Engineer: The binder covers a surface of sheet, loops and helices, rich in acidic side chains, on an Acinetobacter DUF2004 domain-containing protein.

The target is: MNKELSARAVLQQAAINSTHPFHNAILEFIQHHLDEIETSYWQKYFHTAQPSLIQVVEKLEFKSNTLPDDELDIEEMTYYENHLDFSLPDEISQYVICVVFEEDSIIDVCMES

The starting 91-residue minibinder, our first parent sequence, is: SSLVDLAIRLVTRLLRVMYHTDDVDVIERAADVIKRLLRRYVEDRDVAERLIDLVDEYVDSGGDEDVLDEIMDVIAEHFGILRRVLDRIRQ

Structure prediction before any mutation:
Amino acid sequence: MNKELSARAVLQQAAINSTHPFHNAILEFIQHHLDEIETSYWQKYFHTAQPSLIQVVEKLEFKSNTLPDDELDIEEMTYYENHLDFSLPDEISQYVICVVFEEDSIIDVCMES
Amino acid sequence: SSLVDLAIRLVTRLLRVMYHTDDVDVIERAADVIKRLLRRYVEDRDVAERLIDLVDEYVDSGGDEDVLDEIMDVIAEHFGILRRVLDRIRQ
Repeated sequence: MNKELSARAVLQQAAINSTHPFHNAILEFIQHHLDEIETSYWQKYFHTAQPSLIQVVEKLEFKSNTLPDDELDIEEMTYYENHLDFSLPDEISQYVICVVFEEDSIIDVCMES
Repeated sequence: SSLVDLAIRLVTRLLRVMYHTDDVDVIERAADVIKRLLRRYVEDRDVAERLIDLVDEYVDSGGDEDVLDEIMDVIAEHFGILRRVLDRIRQ
């Protein structure tokens, strides 16, 4: 199962449907960054001063969850691998949208640092 | 740096694990990992030492909510993280 593709699909569904259980997490993430980042960034990467939620979600970049000198054991690695992080282009922000899996099911979407 | 950001993200996830379990072995192992990450990735040694001491106090107190609040305050201040993002540790 490709967890990244599944995560991206759920993020897109949540972005376009305001009643989706994860819509508010996406809205919070995007609104924070619209408030904090200058208009020139949005013009450069999204070709608009006010991108829609789906426009932003479609350009999110998947981030590696692995530290280079990983000292975690197998149980900790499994917990860590069940969190998929997505960030805005060009590392403009320390914040991510995190998609949380339990086995093959997405159980949460949240803004994390 | 991106490695520090990733390390602190893992620290906050492990704090969440500790908050939501009564399993002493899980709590102690999570705390050990948190302290190793803090020693390795937090360049300000005074901040690292303070956080490590607070994590030990959190474990020793059986999960004192005021101690967790202090951990979260230190992390928010030093790493520039919105406190409401860290509040998700309890959720």

Analyst: However plausible they look, all the structures and binding effects here are computed, not measured.

Engineer: In binder helix 2, Leu37 grazes target Leu67; Leu86 in helix 5 has no steady partner. Is L37V/L86P expected to keep, gain or lose binding?

Analyst: It likely loses heavily, with no reliable bound structure. Proline may disrupt helix 5, though neither swap is isolated.

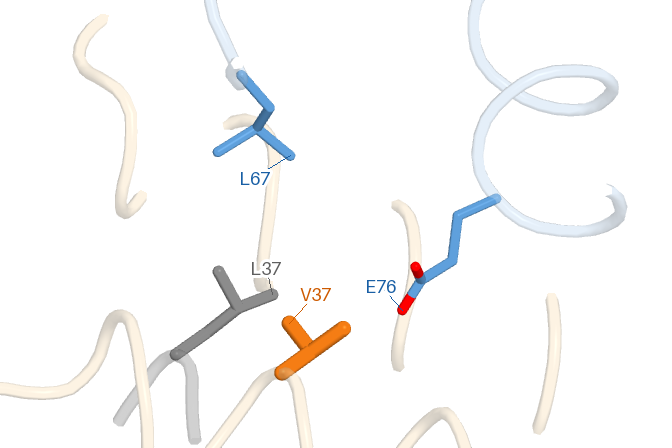
L37V, old side chain gray and new orange, with target Leu67 and Glu76 in blue. Throughout, dashed lines are the polar contacts of just the one model drawn; a bond that most other predictions lack is treated as absent in the text.

Engineer: Binder Arg9 in helix 1 salt-bridges target Asp85, while Arg29 in helix 2 pairs with target Asp73 and Glu75. Should I worry about R9M/R29H?

Analyst: Yes, predicted binding is far worse, and placement is uncertain. Removing two positive charges probably suits this acidic surface poorly.

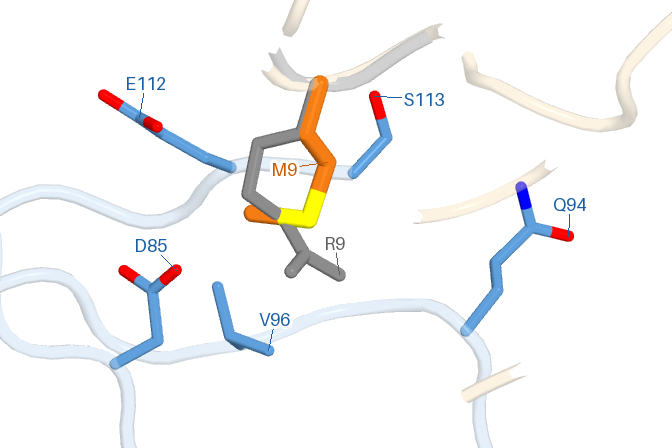
R9M overlaid on the parent pose, near target Asp85 and Val96.

Engineer: Binder Arg40 in helix 2 pairs with target Glu71; loop residue Leu82 rests against target His32 and Tyr95. Does R40L/L82E enhance binding?

Analyst: Yes, in prediction, so this becomes the parent sequence. Leu40 brushes target Asp69. Glu82 keeps a backbone hydrogen bond to target Tyr95 but approaches the like-charged Glu36. These contacts don't explain the gain.

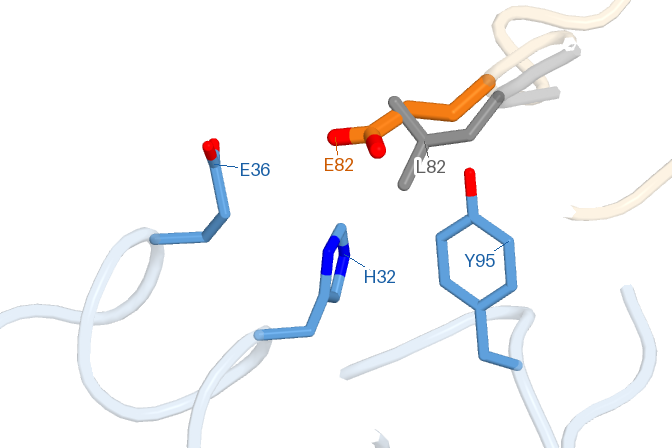
L82E with target His32, Glu36 and Tyr95.

Engineer: In binder helix 2, Leu37 now meets target Leu72, and Tyr41 meets target Leu67. How would L37Y/Y41I change the interaction?

Analyst: It should weaken it greatly; no convincing complex emerges. Losing the Tyr41 ring may cost nonpolar packing.

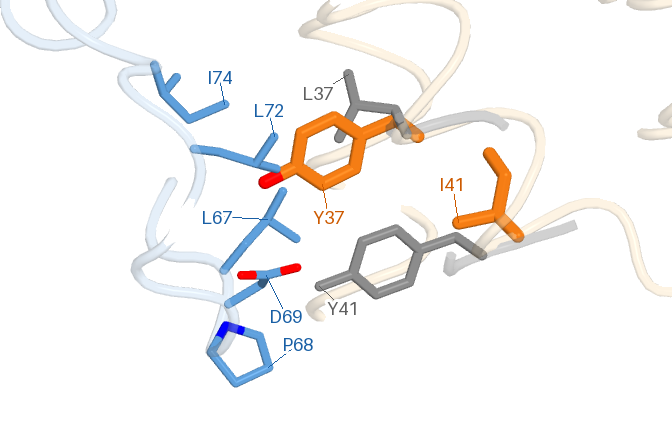
L37Y/Y41I overlaid on the parent pose, near target Leu67 and Leu72.

Engineer: Besides its salt bridge, binder Arg9 hydrogen-bonds the target backbone at Gln94 and Ser113. Binder loop residue Ile81 also touches Ser113. Does R9Y/I81V keep, gain or lose binding?

Analyst: A large loss is likely, with no settled placement. Tyrosine presumably cannot replace arginine's charge and multiple hydrogen-bond donors.

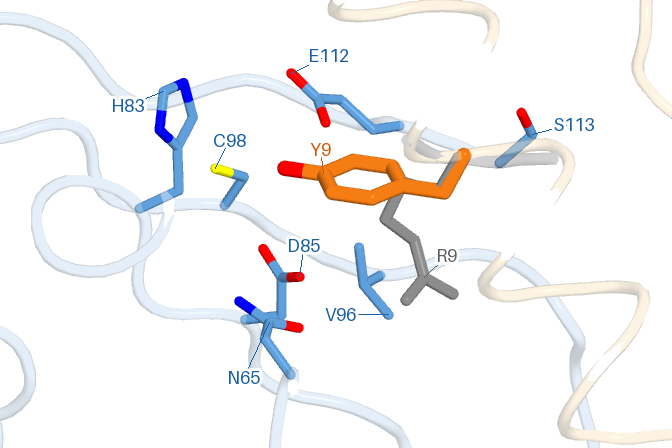
R9Y overlaid on the parent pose, near target Asp85 and Ser113.

Engineer: Binder Leu14 in helix 1 lies against target Met77, and Arg29 now only skims target Glu76 and Met77. Could L14E/R29A wreck binding?

Analyst: Yes, it is predicted to fall sharply, leaving no dependable complex. Both swaps make the binder more negative, which may repel this surface.

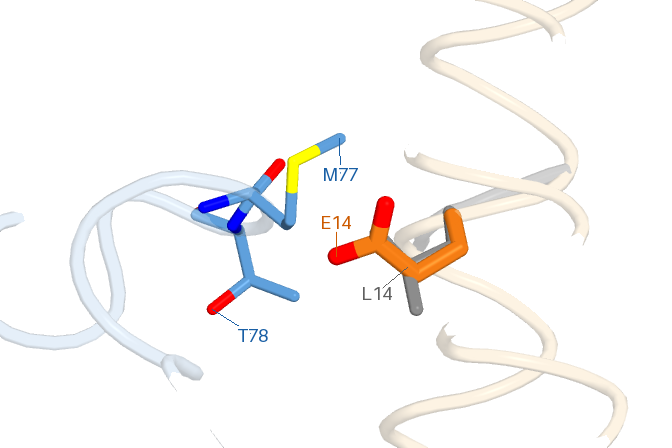
L14E overlaid on the parent pose, near target Met77 and Thr78.

Engineer: Binder Leu3 in helix 1 touches target Pro68; Phe79 in helix 4 makes a backbone hydrogen bond to target Gln94. Does L3F/F79L improve binding?

Analyst: No, modelled binding drops steeply, and the arrangement is unclear. Resizing these side chains may disturb packing at the interface or within the binder.

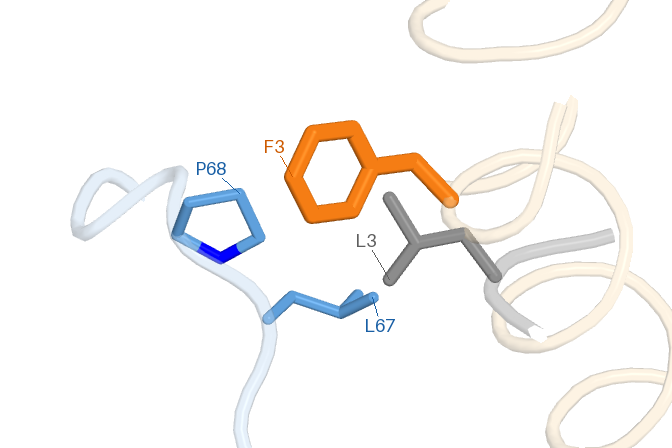
L3F with target Leu67 and Pro68.

Engineer: In binder helix 1, Asp5 grazes target Gln94 and Ser113, while Leu10 contacts target Leu67 and Ile74. How would D5Q/L10R affect the interaction?

Analyst: Likely very little, so the parent sequence stays. Gln5 meets target Gln94, and Arg10 keeps Leu67 while bonding to target Asp70 and the Asn65 backbone. Binder Phe79 loses its hydrogen bond, perhaps offsetting those gains.

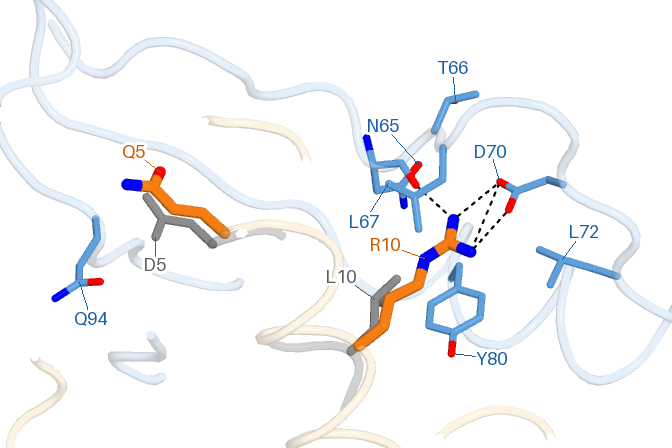
D5Q/L10R with target Asn65, Leu67, Asp70 and Gln94.

Engineer: L10F/A30V replaces that same leucine and binder Ala30, which brushes target Met77 from helix 2. Is binding kept, gained or lost?

Analyst: Likely kept, and neither swap carries forward. Phe10 lies against target Asn65 and Leu67; Val30 has no lasting contact. Position 10 seems to accept bulk that still covers Leu67.

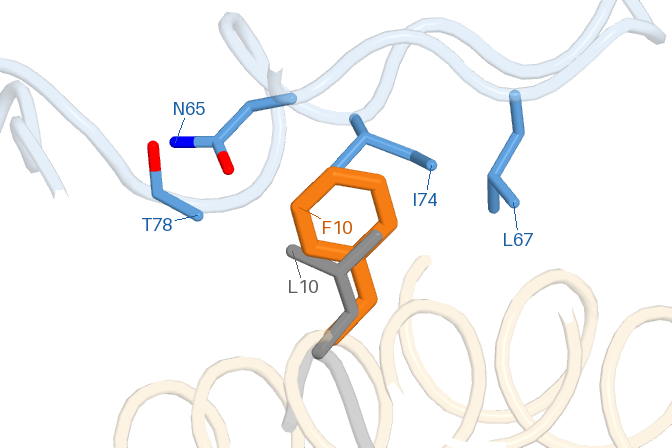
L10F with target Asn65, Leu67 and Ile74.

Engineer: Binder Arg29 skims target Glu76 and Met77; Arg88 in helix 5 pairs with target Asp108 and Glu112. Is R29Y/R88N cause for concern?

Analyst: Yes, computed binding is far weaker, without a trustworthy complex. Lost attraction to the target's carboxylates is a plausible cause.

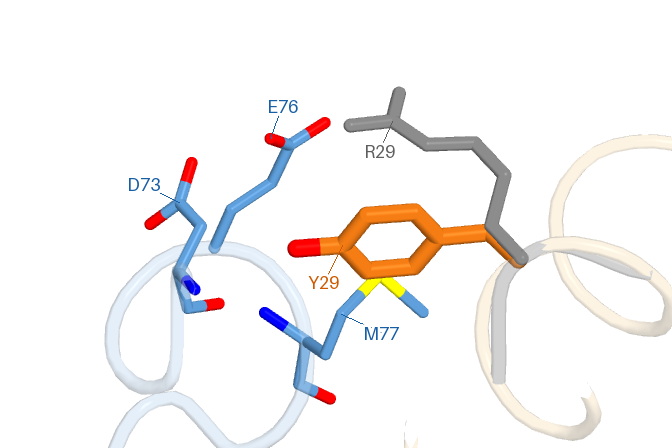
R29Y overlaid on the parent pose, near target Glu76 and Met77.

Engineer: Binder Leu10 contacts target Leu67 and Ile74; Val17, further along helix 1, currently lacks a steady partner. Does L10Q/V17A enhance binding?

Analyst: No, it should reduce it greatly, and placement is unresolved. Glutamine may cover Leu67 less well than leucine, phenylalanine or arginine's long stem, though V17A could contribute.

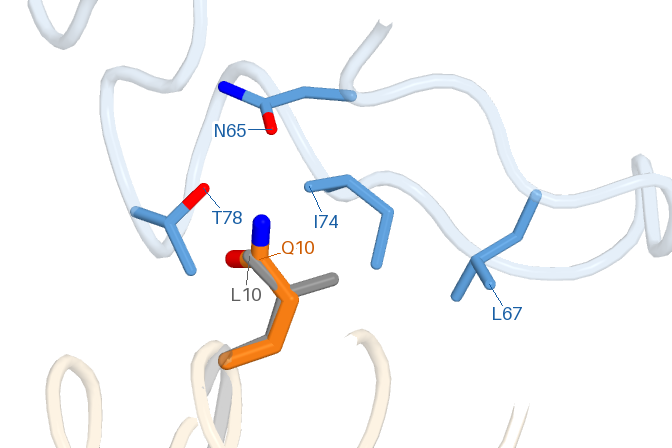
L10Q overlaid on the parent pose, near target Leu67 and Ile74.

Engineer: Binder Ser2 in helix 1 grazes target Glu91, and Glu82 touches target His32 near Glu36. How would S2A/E82L change things?

Analyst: It should strengthen binding, and becomes the parent sequence. Ala2 still grazes Glu91, Leu82 keeps the backbone bond to target Tyr95, and binder Val17 regains target Tyr79. Relieving repulsion from Glu36 may help, though the swaps aren't separated.

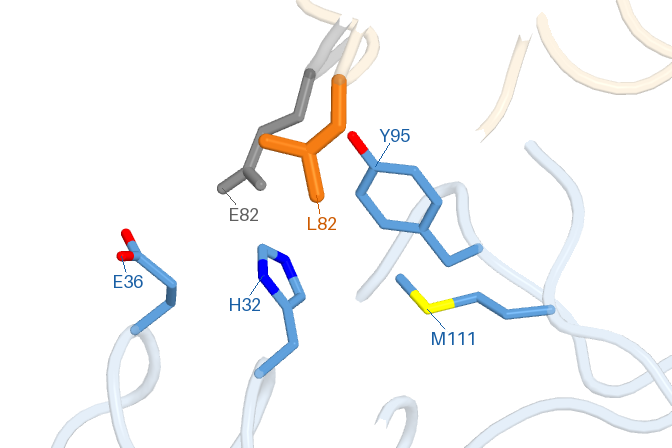
E82L with target His32, Glu36 and Tyr95.

Engineer: In binder helix 1, Arg9 and Arg13 share target Asp85, and Arg13 also pairs with target Glu112. Would R9Y/R13M keep, gain or lose binding?

Analyst: Expect a severe loss, with no credible bound structure. The mutant probably dismantles a charge network on the target's sheet.

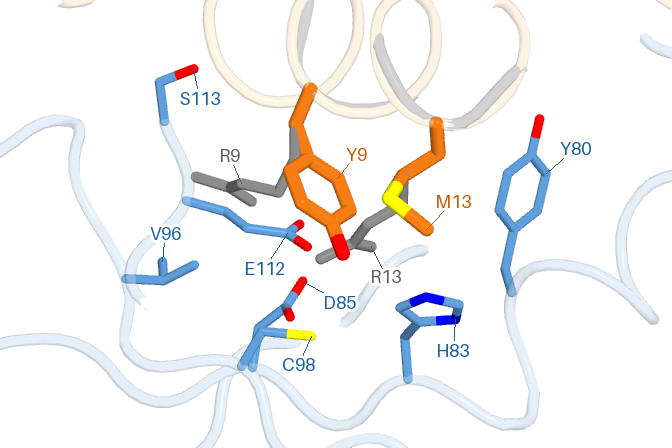
R9Y/R13M overlaid on the parent pose, near target Asp85 and Glu112.

Engineer: Binder Leu37 rests on target Leu72, and Leu86 just reaches target Ser113. Should L37Y/L86I worry me?

Analyst: No, predicted binding improves, making this the parent sequence. Tyr37 lies against target Leu67 and hydrogen-bonds target Asp70 and Tyr80; Ile86 has no steady contact. A ring with a hydroxyl seems to suit this mixed patch, which casts suspicion on Y41I in the earlier pairing.

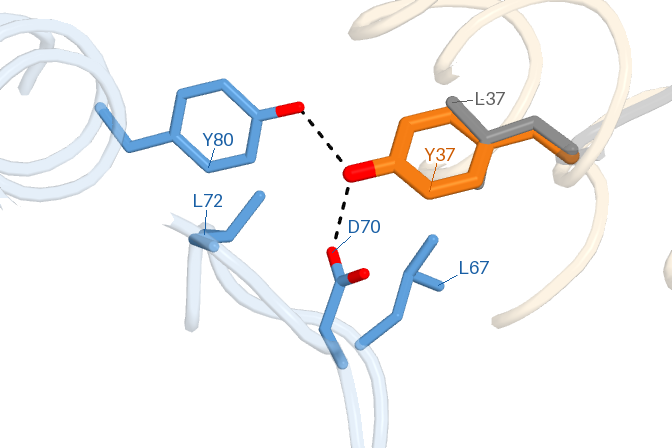
L37Y with target Leu67, Asp70, Leu72 and Tyr80.

Engineer: In binder helix 1, Leu6 covers target Asn65, Thr66 and Leu67; Leu10 now meets target Leu67 and Tyr80. Does L6Y/L10R enhance binding?

Analyst: No, it is predicted to be far worse. Arg10 adds a bond to the Asn65 backbone, but Tyr6 retains only Leu67, and binder Arg9 loses its bridge to target Asp85. Since Arg10 is tolerated in an earlier mutant, the bulky Tyr6 may be displacing the helix.

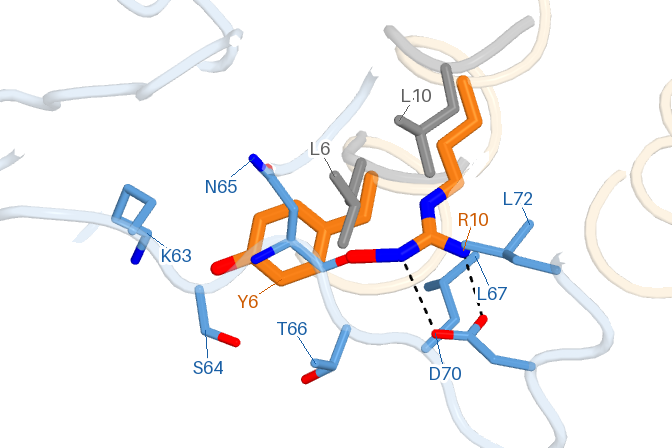
L6Y/L10R with target Asn65, Thr66 and Leu67.

Engineer: Binder Arg29 now bonds to target Glu76 and the Glu71 backbone, while Ile81 touches target Ser113. What would R29Y/I81Y do to the interaction?

Analyst: Likely weaken it drastically; no clear placement remains. Tyrosine cannot form that salt bridge, and a ring at 81 might crowd the loop.

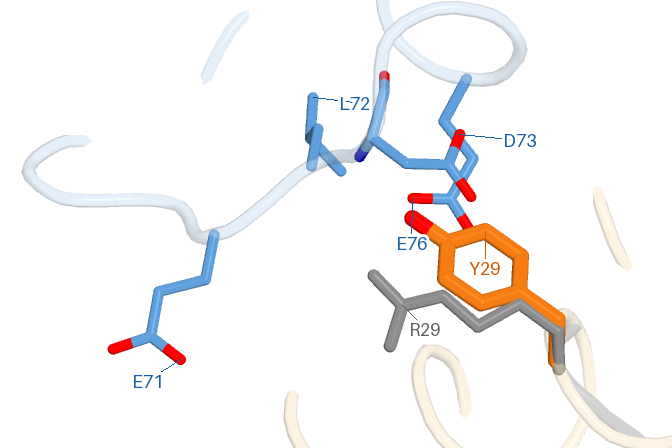
R29Y overlaid on the parent pose, near target Glu71 and Glu76.

Engineer: Binder Leu3 sits on target Pro68; Arg36 in helix 2 bonds to target Asp70 and the Glu71 backbone. Does L3K/R36H keep, gain or lose binding?

Analyst: It likely loses a great deal, and the complex is uncertain. Lysine may suit proline's nonpolar ring poorly, while histidine is shorter than arginine and mostly neutral.

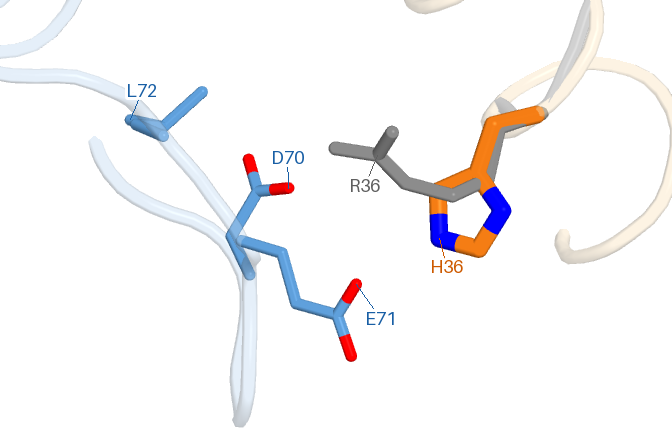
R36H overlaid on the parent pose, near target Asp70 and Glu71.

Engineer: Binder loop residue Gly80 makes a backbone hydrogen bond to target Tyr95, and Arg88 touches target Cys110. Might G80D/R88Q wreck binding?

Analyst: Yes, a large drop is predicted, with no reliable arrangement. The loop may need glycine's flexibility, and both swaps make the binder more negative.

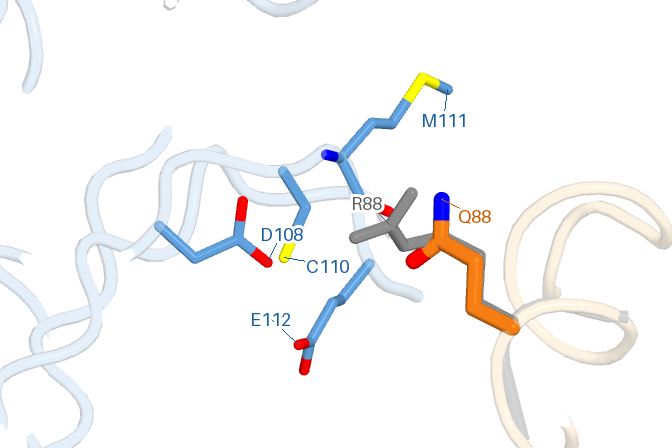
R88Q overlaid on the parent pose, near target Asp108, Cys110 and Glu112.

Engineer: Which design comes out best?

Analyst: The one carrying S2A/L37Y/R40L/L86I, with position 82 back to leucine. It is predicted to bind far better than the start, through a confidently modelled interface.

Its sequence is: SALVDLAIRLVTRLLRVMYHTDDVDVIERAADVIKRYLRLYVEDRDVAERLIDLVDEYVDSGGDEDVLDEIMDVIAEHFGILRRVIDRIRQ

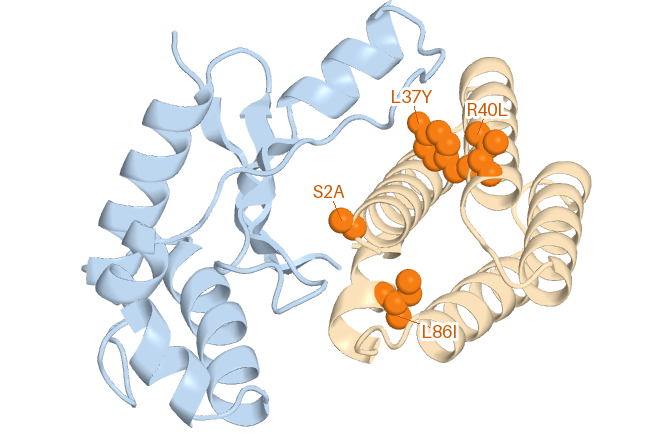
The final complex, target pale blue and binder pale orange, with side chains changed from the start as orange spheres.

Engineer: What does this target want from a binder?

Analyst: The predictions favor binder arginines facing target acids: Arg9 and Arg13 at Asp85, Arg13 also at Glu112, Arg29 at Glu76, and Arg36 at Asp70. Not every salt bridge is needed, since Arg40 can go.

They also favor nonpolar cover over target Leu67 and Pro68 from binder Leu3, Leu6, Leu10 and Tyr41, with some latitude at 10 and with Tyr37 adding hydrogen bonds. In the binder loop, Gly80 and Leu82 hold target Tyr95 through backbone bonds, while Ile81 meets target Ser113.

The predictions argue against stripping those arginines, enlarging position 6, adding acids at 14 or 80, or putting proline in helix 5. Every mutant pairs two swaps, so each residue's individual role remains an inference.